The binder covers a stretch of β-sheet, the loops beside it and a helix near the C-terminus of its target, a ubiquitin family protein from Strongyloidea (the sequence may be just one domain).

Target sequence: MPTITFRTITQLSFTMDLDPTLTVADVKKKIAEEKGDDYAVDLQKLIYNGKILDDAMTIEQVDIDPNKFVVVMLSRVSTVRDAVEFSANS

Starting design, a 68-residue minibinder: SEAQKRKARRYIRRAYARKLRRYKRIIRKRPNGSKEQREENRALTNAAETLMNHEIKEAIEEVDALPQ

Backbone model:
């Protein structure tokens, strides 16, 4: 069972032992359970090897190098709705 | 209207540019004295750029698909 390293843009880093059949969506749920509400599933974006990982991919399909890490980014803002409201009101 | 879409696209690009600058500012505060730390910070910057570029592209496509 591979051990995967996760890093954030702050100094937070952590590891998880992940069954290769888990999906990225499953991993996001596990992260949220361990790290709390700041890491809610709908906020998480996982980036590896220049790609944003799709929720439907399995850990096996990502093929993570044990010497590398997955980046966890938090994205809170839907910019499209704000942009439409801005352009309609101006 | 096309004018409204142009304003929305400009707003989107500016909003994501601000987010990327904020991410880079945070990354710059990380330890960077070793080669390993600098390589790690570079990978984080690249990941942030990847995410912002992807979100800009998706947001603009969504605006472009809106009815006029």

The binder's second helix lies across the target's sheet at Ile47, Val71 and Met73. Its first helix runs from the target's helix, around Ala83, to the target loop spanning Thr8 to Gln11. All structures and binding changes here are computed, and none has been checked by experiment. Each step mutates the best design so far, and its mutations carry forward only if the prediction improves.

## Step 1: Q4Y/Y11M/A48Y/E55Y

Binder Tyr11 starts against target Thr79, Asp82, Ala83 and Phe86. Binder Gln4 makes a backbone hydrogen bond to target Ser87, Glu55 hydrogen-bonds to target Ser75, and Ala48 grazes target Met73.

After these mutations, the binder is predicted to lose affinity relative to the start. Tyr48 reaches target Ile9 and Met73, but Met11 only brushes target Ala83, Tyr4 loses its contact, and Tyr55 trades its hydrogen bond for packing against target Lys45. Taking the broad aromatic ring off the target helix is one plausible cost among several.

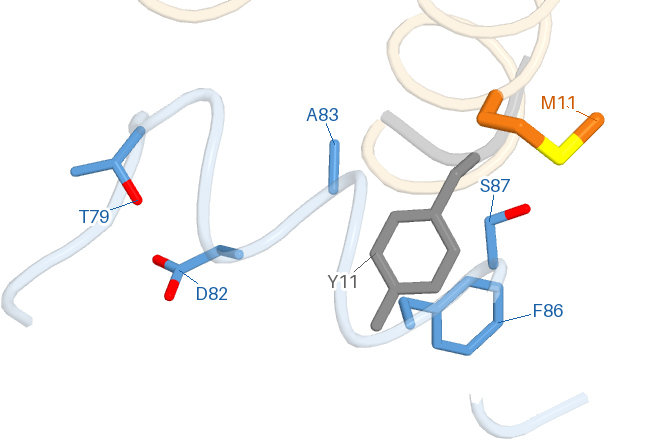
Y11M beside target Thr79, Asp82, Ala83, Phe86 and Ser87, with the old side chain gray, the new one orange and target residues blue. Only one of the repeated predictions is pictured each time, with dashes for its possible hydrogen bonds; some don't hold up in repeat predictions, and the text doesn't count them.

## Step 2: K19T/K57R

Binder Lys19 just reaches target Ser75, while Lys57 has no lasting contact.

With K19T/K57R applied, predicted binding is maintained, so the starting design stays. Neither new side chain engages the target, which probably explains the indifference. A salt bridge appears between binder Glu55 and target Lys45 without evident net benefit.

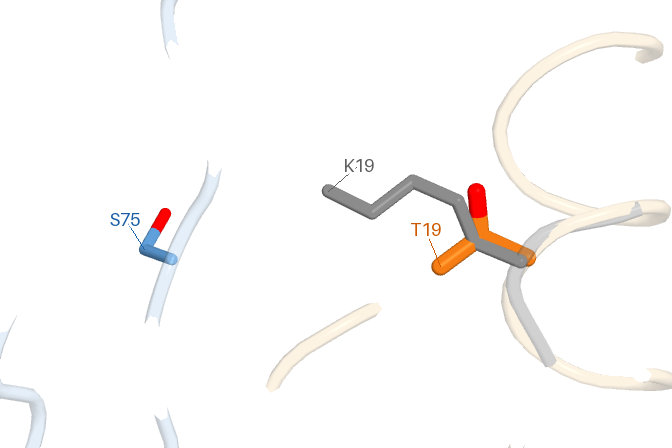
K19T near target Ser75.

## Step 3: I12V/L66I

Binder Ile12 rests on target Thr79 and Ala83, and Leu66 skims target Val84.

The computed effect on binding is neutral, and neither mutation is kept. Val12, one carbon smaller, touches the same partners more lightly, and Ile66 stays marginal. A little lost packing here seems tolerable.

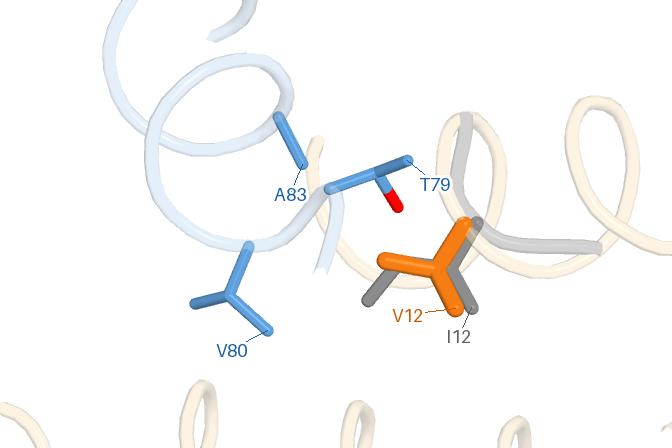
I12V with target Thr79, Val80 and Ala83.

## Step 4: Q4K/I27K/E40Q

Binder Glu40, in the second helix, forms a salt bridge with target Arg7 and lies against target Phe69. Binder Ile27 covers target Ile9, and Gln4 has its backbone bond to target Ser87.

After this change, the model shows a large loss in affinity. Gln40 keeps target Phe69 but loses the salt bridge, Lys27 hardly reaches target Ile9, and Lys4 retains the backbone bond. Removing a charge pair and putting a charge beside a hydrophobic residue could both hurt, and this step cannot separate them.

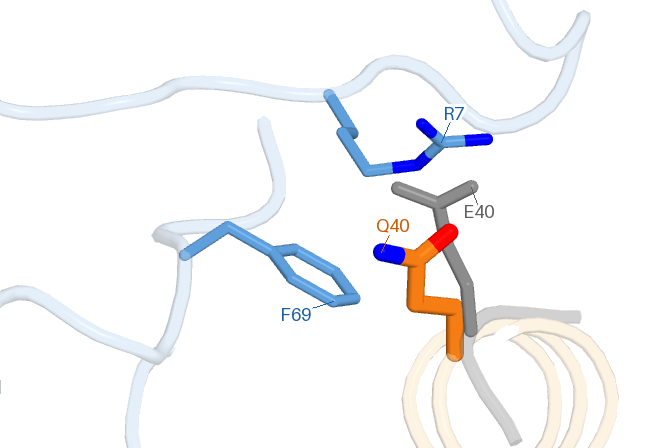
E40Q with target Arg7 and Phe69.

## Step 5: Q4K/K7L

Near the binder's N-terminus, Gln4 bonds to target Ser87, while Lys7 lies along target Ser87 and Ser90 and hydrogen-bonds to the latter's backbone.

With Q4K/K7L applied, binding is predicted to be enhanced, and this becomes the best design so far. Both new residues sit against target Ser87, although the two hydrogen bonds are gone. Leucine may offer a better packing surface or steady the helix, but the contacts do not clearly explain the gain.

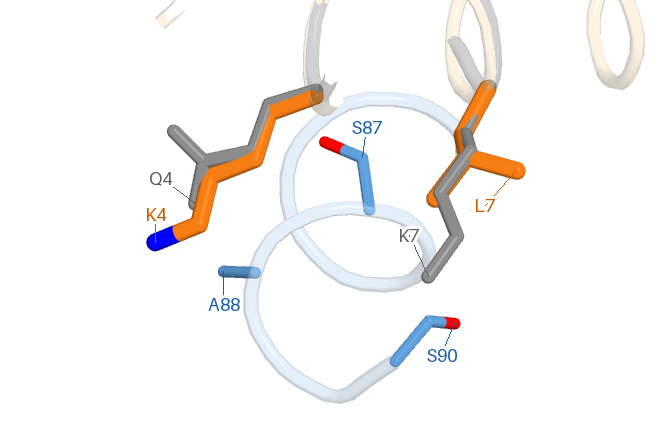
K7L and Q4K beside target Ser87, Ala88 and Ser90.

## Step 6: Y11I/I26M/E40V/L44T

In the binder's first helix, Tyr11 covers target Asp82, Ala83 and Phe86, and Ile26 meets target Ile9 and Thr10. In the second, Glu40 pairs with target Arg7, and Leu44 sits on target Phe69 and Val71.

The predicted effect on binding is negative. Ile11 loses target Asp82, Met26 loses target Thr10, and Thr44 touches target Ile9 instead of its former partners. Val40 still meets target Arg7 but cannot form a salt bridge. Thinner packing and the missing charge probably share the blame.

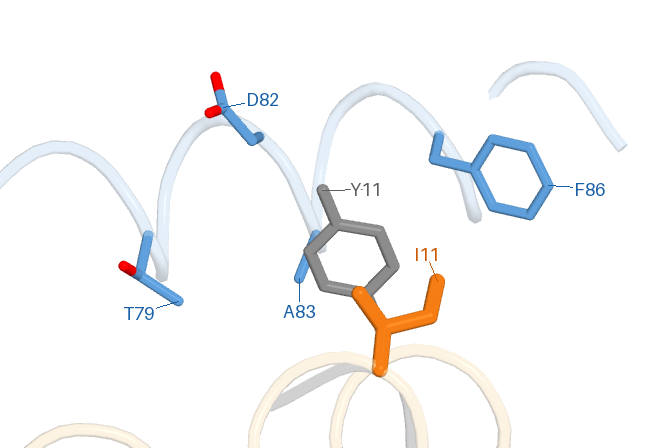
Y11I with target Thr79, Asp82, Ala83 and Phe86.

## Step 7: Y11V/K19W/L51F

Binder Leu51 nestles among target Lys45, Ile52 and Met73. Binder Tyr11 lies on the target helix, and Lys19 grazes target Ser75 and Arg76.

After these mutations, affinity is expected to fall below that of the best design so far. Phe51 gives up target Ile52 but adds Ile47, Leu74 and Ser75, and Trp19 leans on target Arg76. Meanwhile Val11 loses target Asp82, and binder Tyr23 and Arg30 each lose a hydrogen bond to the target backbone. The larger rings may displace the binder, though replacing Tyr11 could also account for the result.

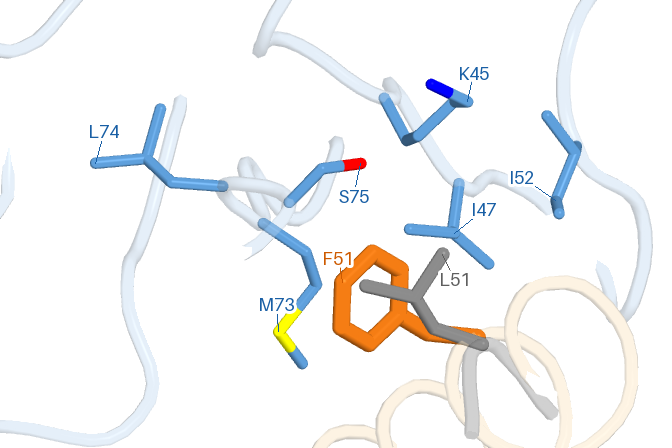
L51F among target Lys45, Ile47, Ile52, Met73, Leu74 and Ser75.

## Step 8: R30K/A47R

Arg30, in the binder's connecting loop, hydrogen-bonds to the backbone of target Thr8 and Thr10. Binder Ala47 faces target Ile47 and Val71.

With R30K/A47R applied, predicted binding is sharply reduced. The model cannot place this binder reliably, so there are no new contacts to interpret. Arginine is plausibly too large and charged for the hydrophobic spot that alanine occupies, and lysine may not reproduce the hydrogen bonds of Arg30.

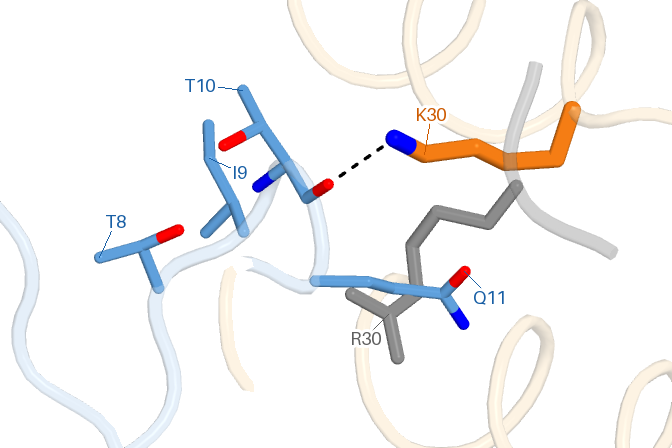
R30K beside target Thr8, Ile9, Thr10 and Gln11.

## Step 9: A3R/Y23H/A43T

Binder Tyr23 rests on target Ile9 and Met73 and hydrogen-bonds to the backbone of target Leu74. Binder Ala43 touches target Phe69, and Ala3 has no stable partner.

The computed effect on binding is positive, and all three mutations carry forward. His23 keeps the packing without the hydrogen bond, Thr43 stays on target Phe69, and Arg3 brushes target Ser90. Binder Lys19 also gains a hydrogen bond to target Thr79. A smaller ring at 23 or a fuller side chain at 43 may seat the helices better, but neither is tested alone.

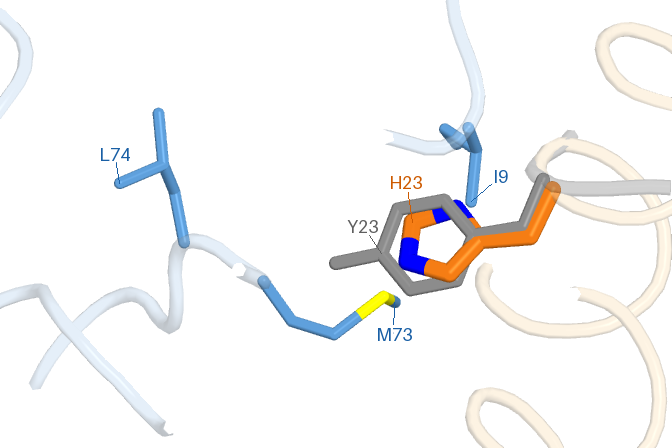
Y23H with target Ile9, Met73 and Leu74.

## Step 10: K29R/E40D

Binder Lys29 lightly touches target Gln11, and Glu40 holds its salt bridge to target Arg7.

After K29R/E40D, the binder shows a predicted loss in affinity. Asp40 preserves the salt bridge, but Arg29 has no steady contact, binder Arg30 loses both hydrogen bonds to the target backbone, and binder Pro31 leaves target Gln11. Perhaps the shorter acid reaches its partner only by shifting the nearby loop, in which case length matters as well as charge.

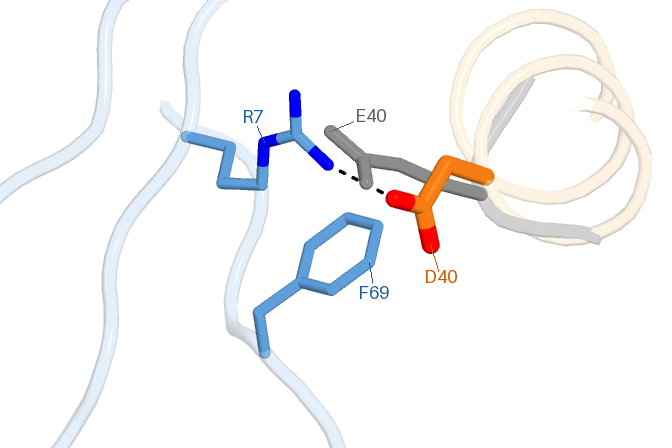
E40D with target Arg7 and Phe69.

## Step 11: K19R/N32S

Binder Lys19 hydrogen-bonds to target Thr79, while Asn32 in the loop has no regular contact.

With both mutations applied, binding is expected to hold level, and they are not kept. Arg19 retains the bond and touches target Arg76, while Ser32 stays unengaged. The extra packing may be offset by bringing two positive charges together.

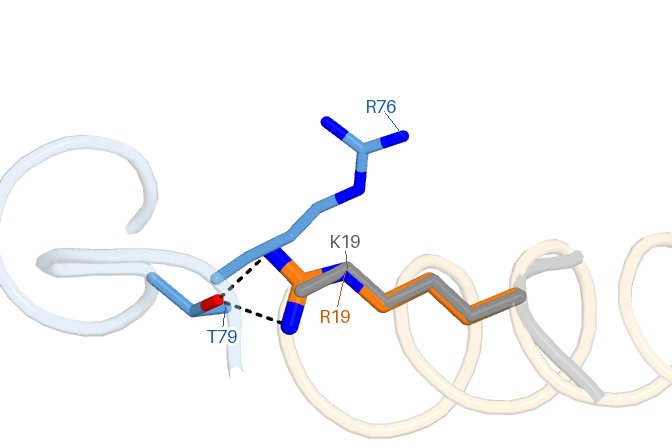
K19R near target Arg76 and Thr79.

## Step 12: R3K/E62D

Binder Arg3 skims target Ser90, and Glu62, late in the second helix, lies against target Val80.

The modelled effect on binding is neutral, leaving the best design so far unchanged. Lys3 makes no lasting contact, and Asp62 still meets target Val80. Valine offers an acid no polar partner, so one acid presumably serves about as well as the other.

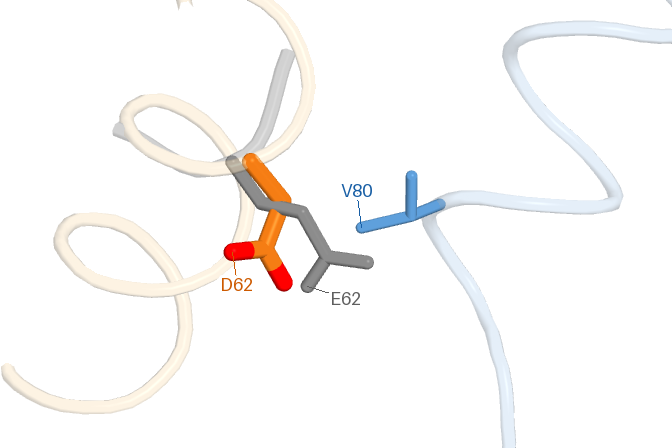
E62D beside target Val80.

## Step 13: I12R/R30L

Binder Ile12 sits on target Ala83, and Arg30 bonds to the backbone of target Thr8 and Thr10.

After I12R/R30L, computed affinity drops. Leu30 rests on target Thr10 and Gln11, but its side chain cannot donate hydrogen bonds. Arg12 moves to target Val80 and Arg81, and binder Glu62 gains a salt bridge to that same Arg81, while binder Leu7, Ala8 and Tyr11 lose contacts along the target helix. Both ends of the interface appear disturbed, so either mutation could be responsible.

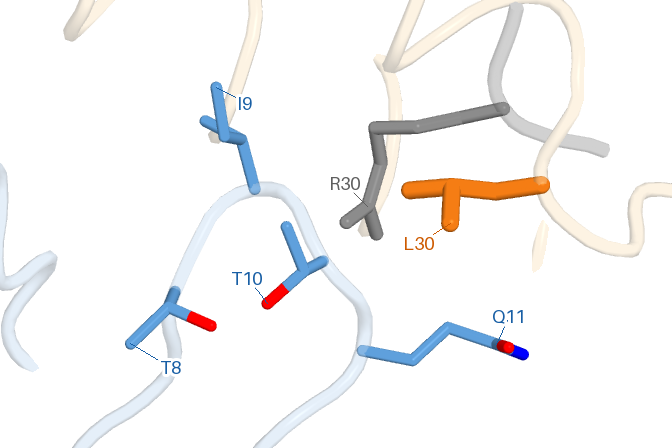
R30L with target Thr8, Ile9, Thr10 and Gln11.

## Step 14: L7K/Y16D/H23Y/T43A

Three of these restore starting residues: binder Leu7 currently touches target Ser87, His23 touches target Ile9 and Met73, and Thr43 touches target Phe69. The fourth replaces Tyr16, which lies on target Thr79.

With this set applied, predicted binding is reduced. Tyr23 recovers its hydrogen bond to target Leu74, but Asp16 scarcely reaches target Thr79, and binder Lys19 loses its bond there. Undoing earlier changes and removing the ring at 16 may both contribute.

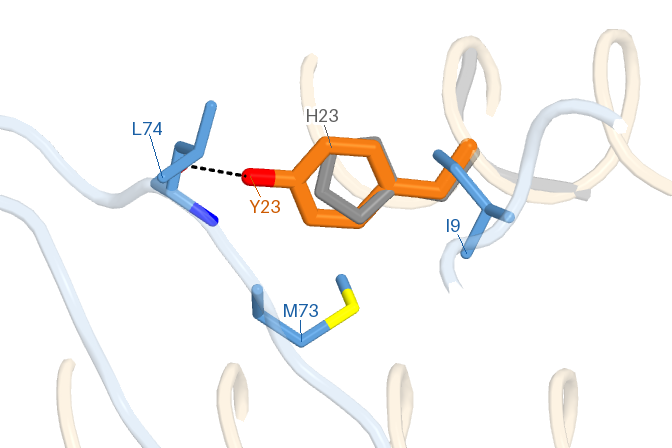
H23Y with target Ile9, Met73 and Leu74.

## Step 15: R22S/I56R/E62I/L66M

Binder Glu62 lies on target Val80, and Leu66, just past the second helix, only grazes target Val84. Binder Arg22 and Ile56 have no consistent target contact.

The predicted effect on binding is positive, making this the best design so far. Ile62 sits on target Val80 and Met66 settles against target Val84, while Ser22 and Arg56 stay off the interface. Binder Lys19 loses its bond to target Thr79. Giving two valines hydrophobic partners is the likeliest explanation, although the four mutations are only seen together.

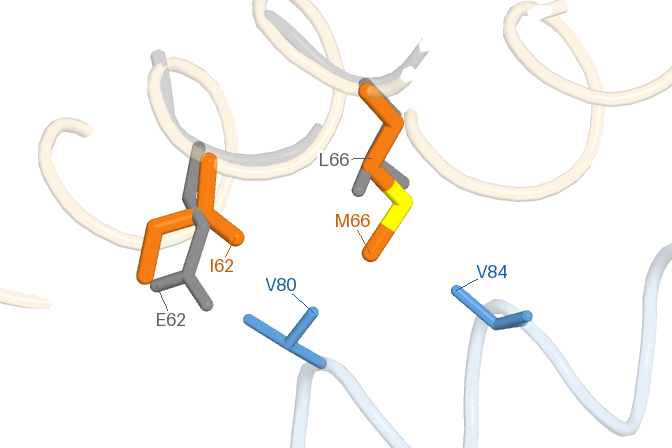
E62I and L66M beside target Val80 and Val84.

## Step 16: A47Q/A59I

Binder Ala47 fits against target Ile47 and Val71, and Ala59 just reaches target Val80.

After A47Q/A59I, the binder is predicted to suffer a large loss in affinity. Gln47 keeps both partners and adds a hydrogen bond to the backbone of target Gly50, and Ile59 meets target Thr79 and Val80. However, binder Leu7, Ala8 and His23 lose target Ser87, Ala83 and Met73, respectively. Extra bulk under the second helix may prop the first away from the target.

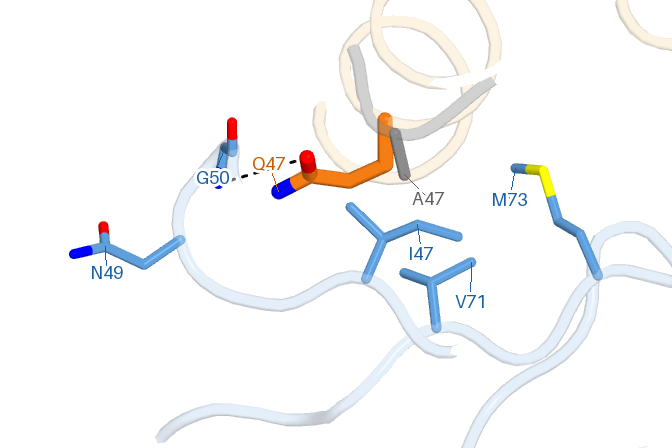
A47Q among target Ile47, Asn49, Gly50, Val71 and Met73.

## What this target wants

The best design overall comes from step 15 and is predicted to bind far better than the start. It carries A3R/Q4K/K7L/R22S/Y23H/A43T/I56R/E62I/L66M.

Final sequence: SERKKRLARRYIRRAYARKLRSHKRIIRKRPNGSKEQREENRTLTNAAETLMNHERKEAIEIVDAMPQ

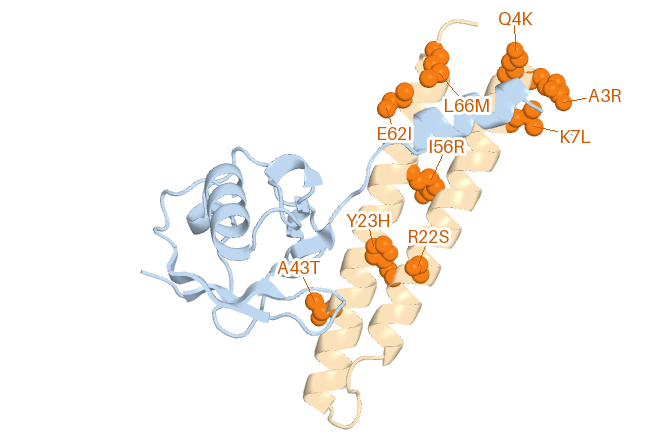
The whole final complex, with the target pale blue, the binder pale orange and side chains that differ from the start as orange spheres.

Over the target's sheet, the predictions favor a close, mostly hydrophobic fit: binder Thr43 and Leu44 on target Phe69, a small Ala47 on target Ile47 and Val71, and Leu51 on target Ile52 and Met73. Around target Ile9 they favor binder His23, Ile26 and Ile27. Two polar anchors sit nearby, a full-length glutamate at binder position 40 for target Arg7 and an arginine at 30 for the backbone of target Thr8 and Thr10.

Along the target helix, the predictions favor aromatic Tyr11 and Tyr16 on the binder, with Leu7 on target Ser87 and hydrophobic Ile62 and Met66 on target Val80 and Val84. Binder positions 3, 19, 32 and 57 tolerate modest swaps.

They disfavor designs that enlarge binder Ala47, put a charge at 27, or replace Tyr11, Arg30 or Glu40, though each of these lessons comes from combined mutations. A new hydrogen bond or a bigger side chain is worth judging by what happens across the whole interface, since several designs gain a contact locally, lose others elsewhere and are predicted to bind more weakly.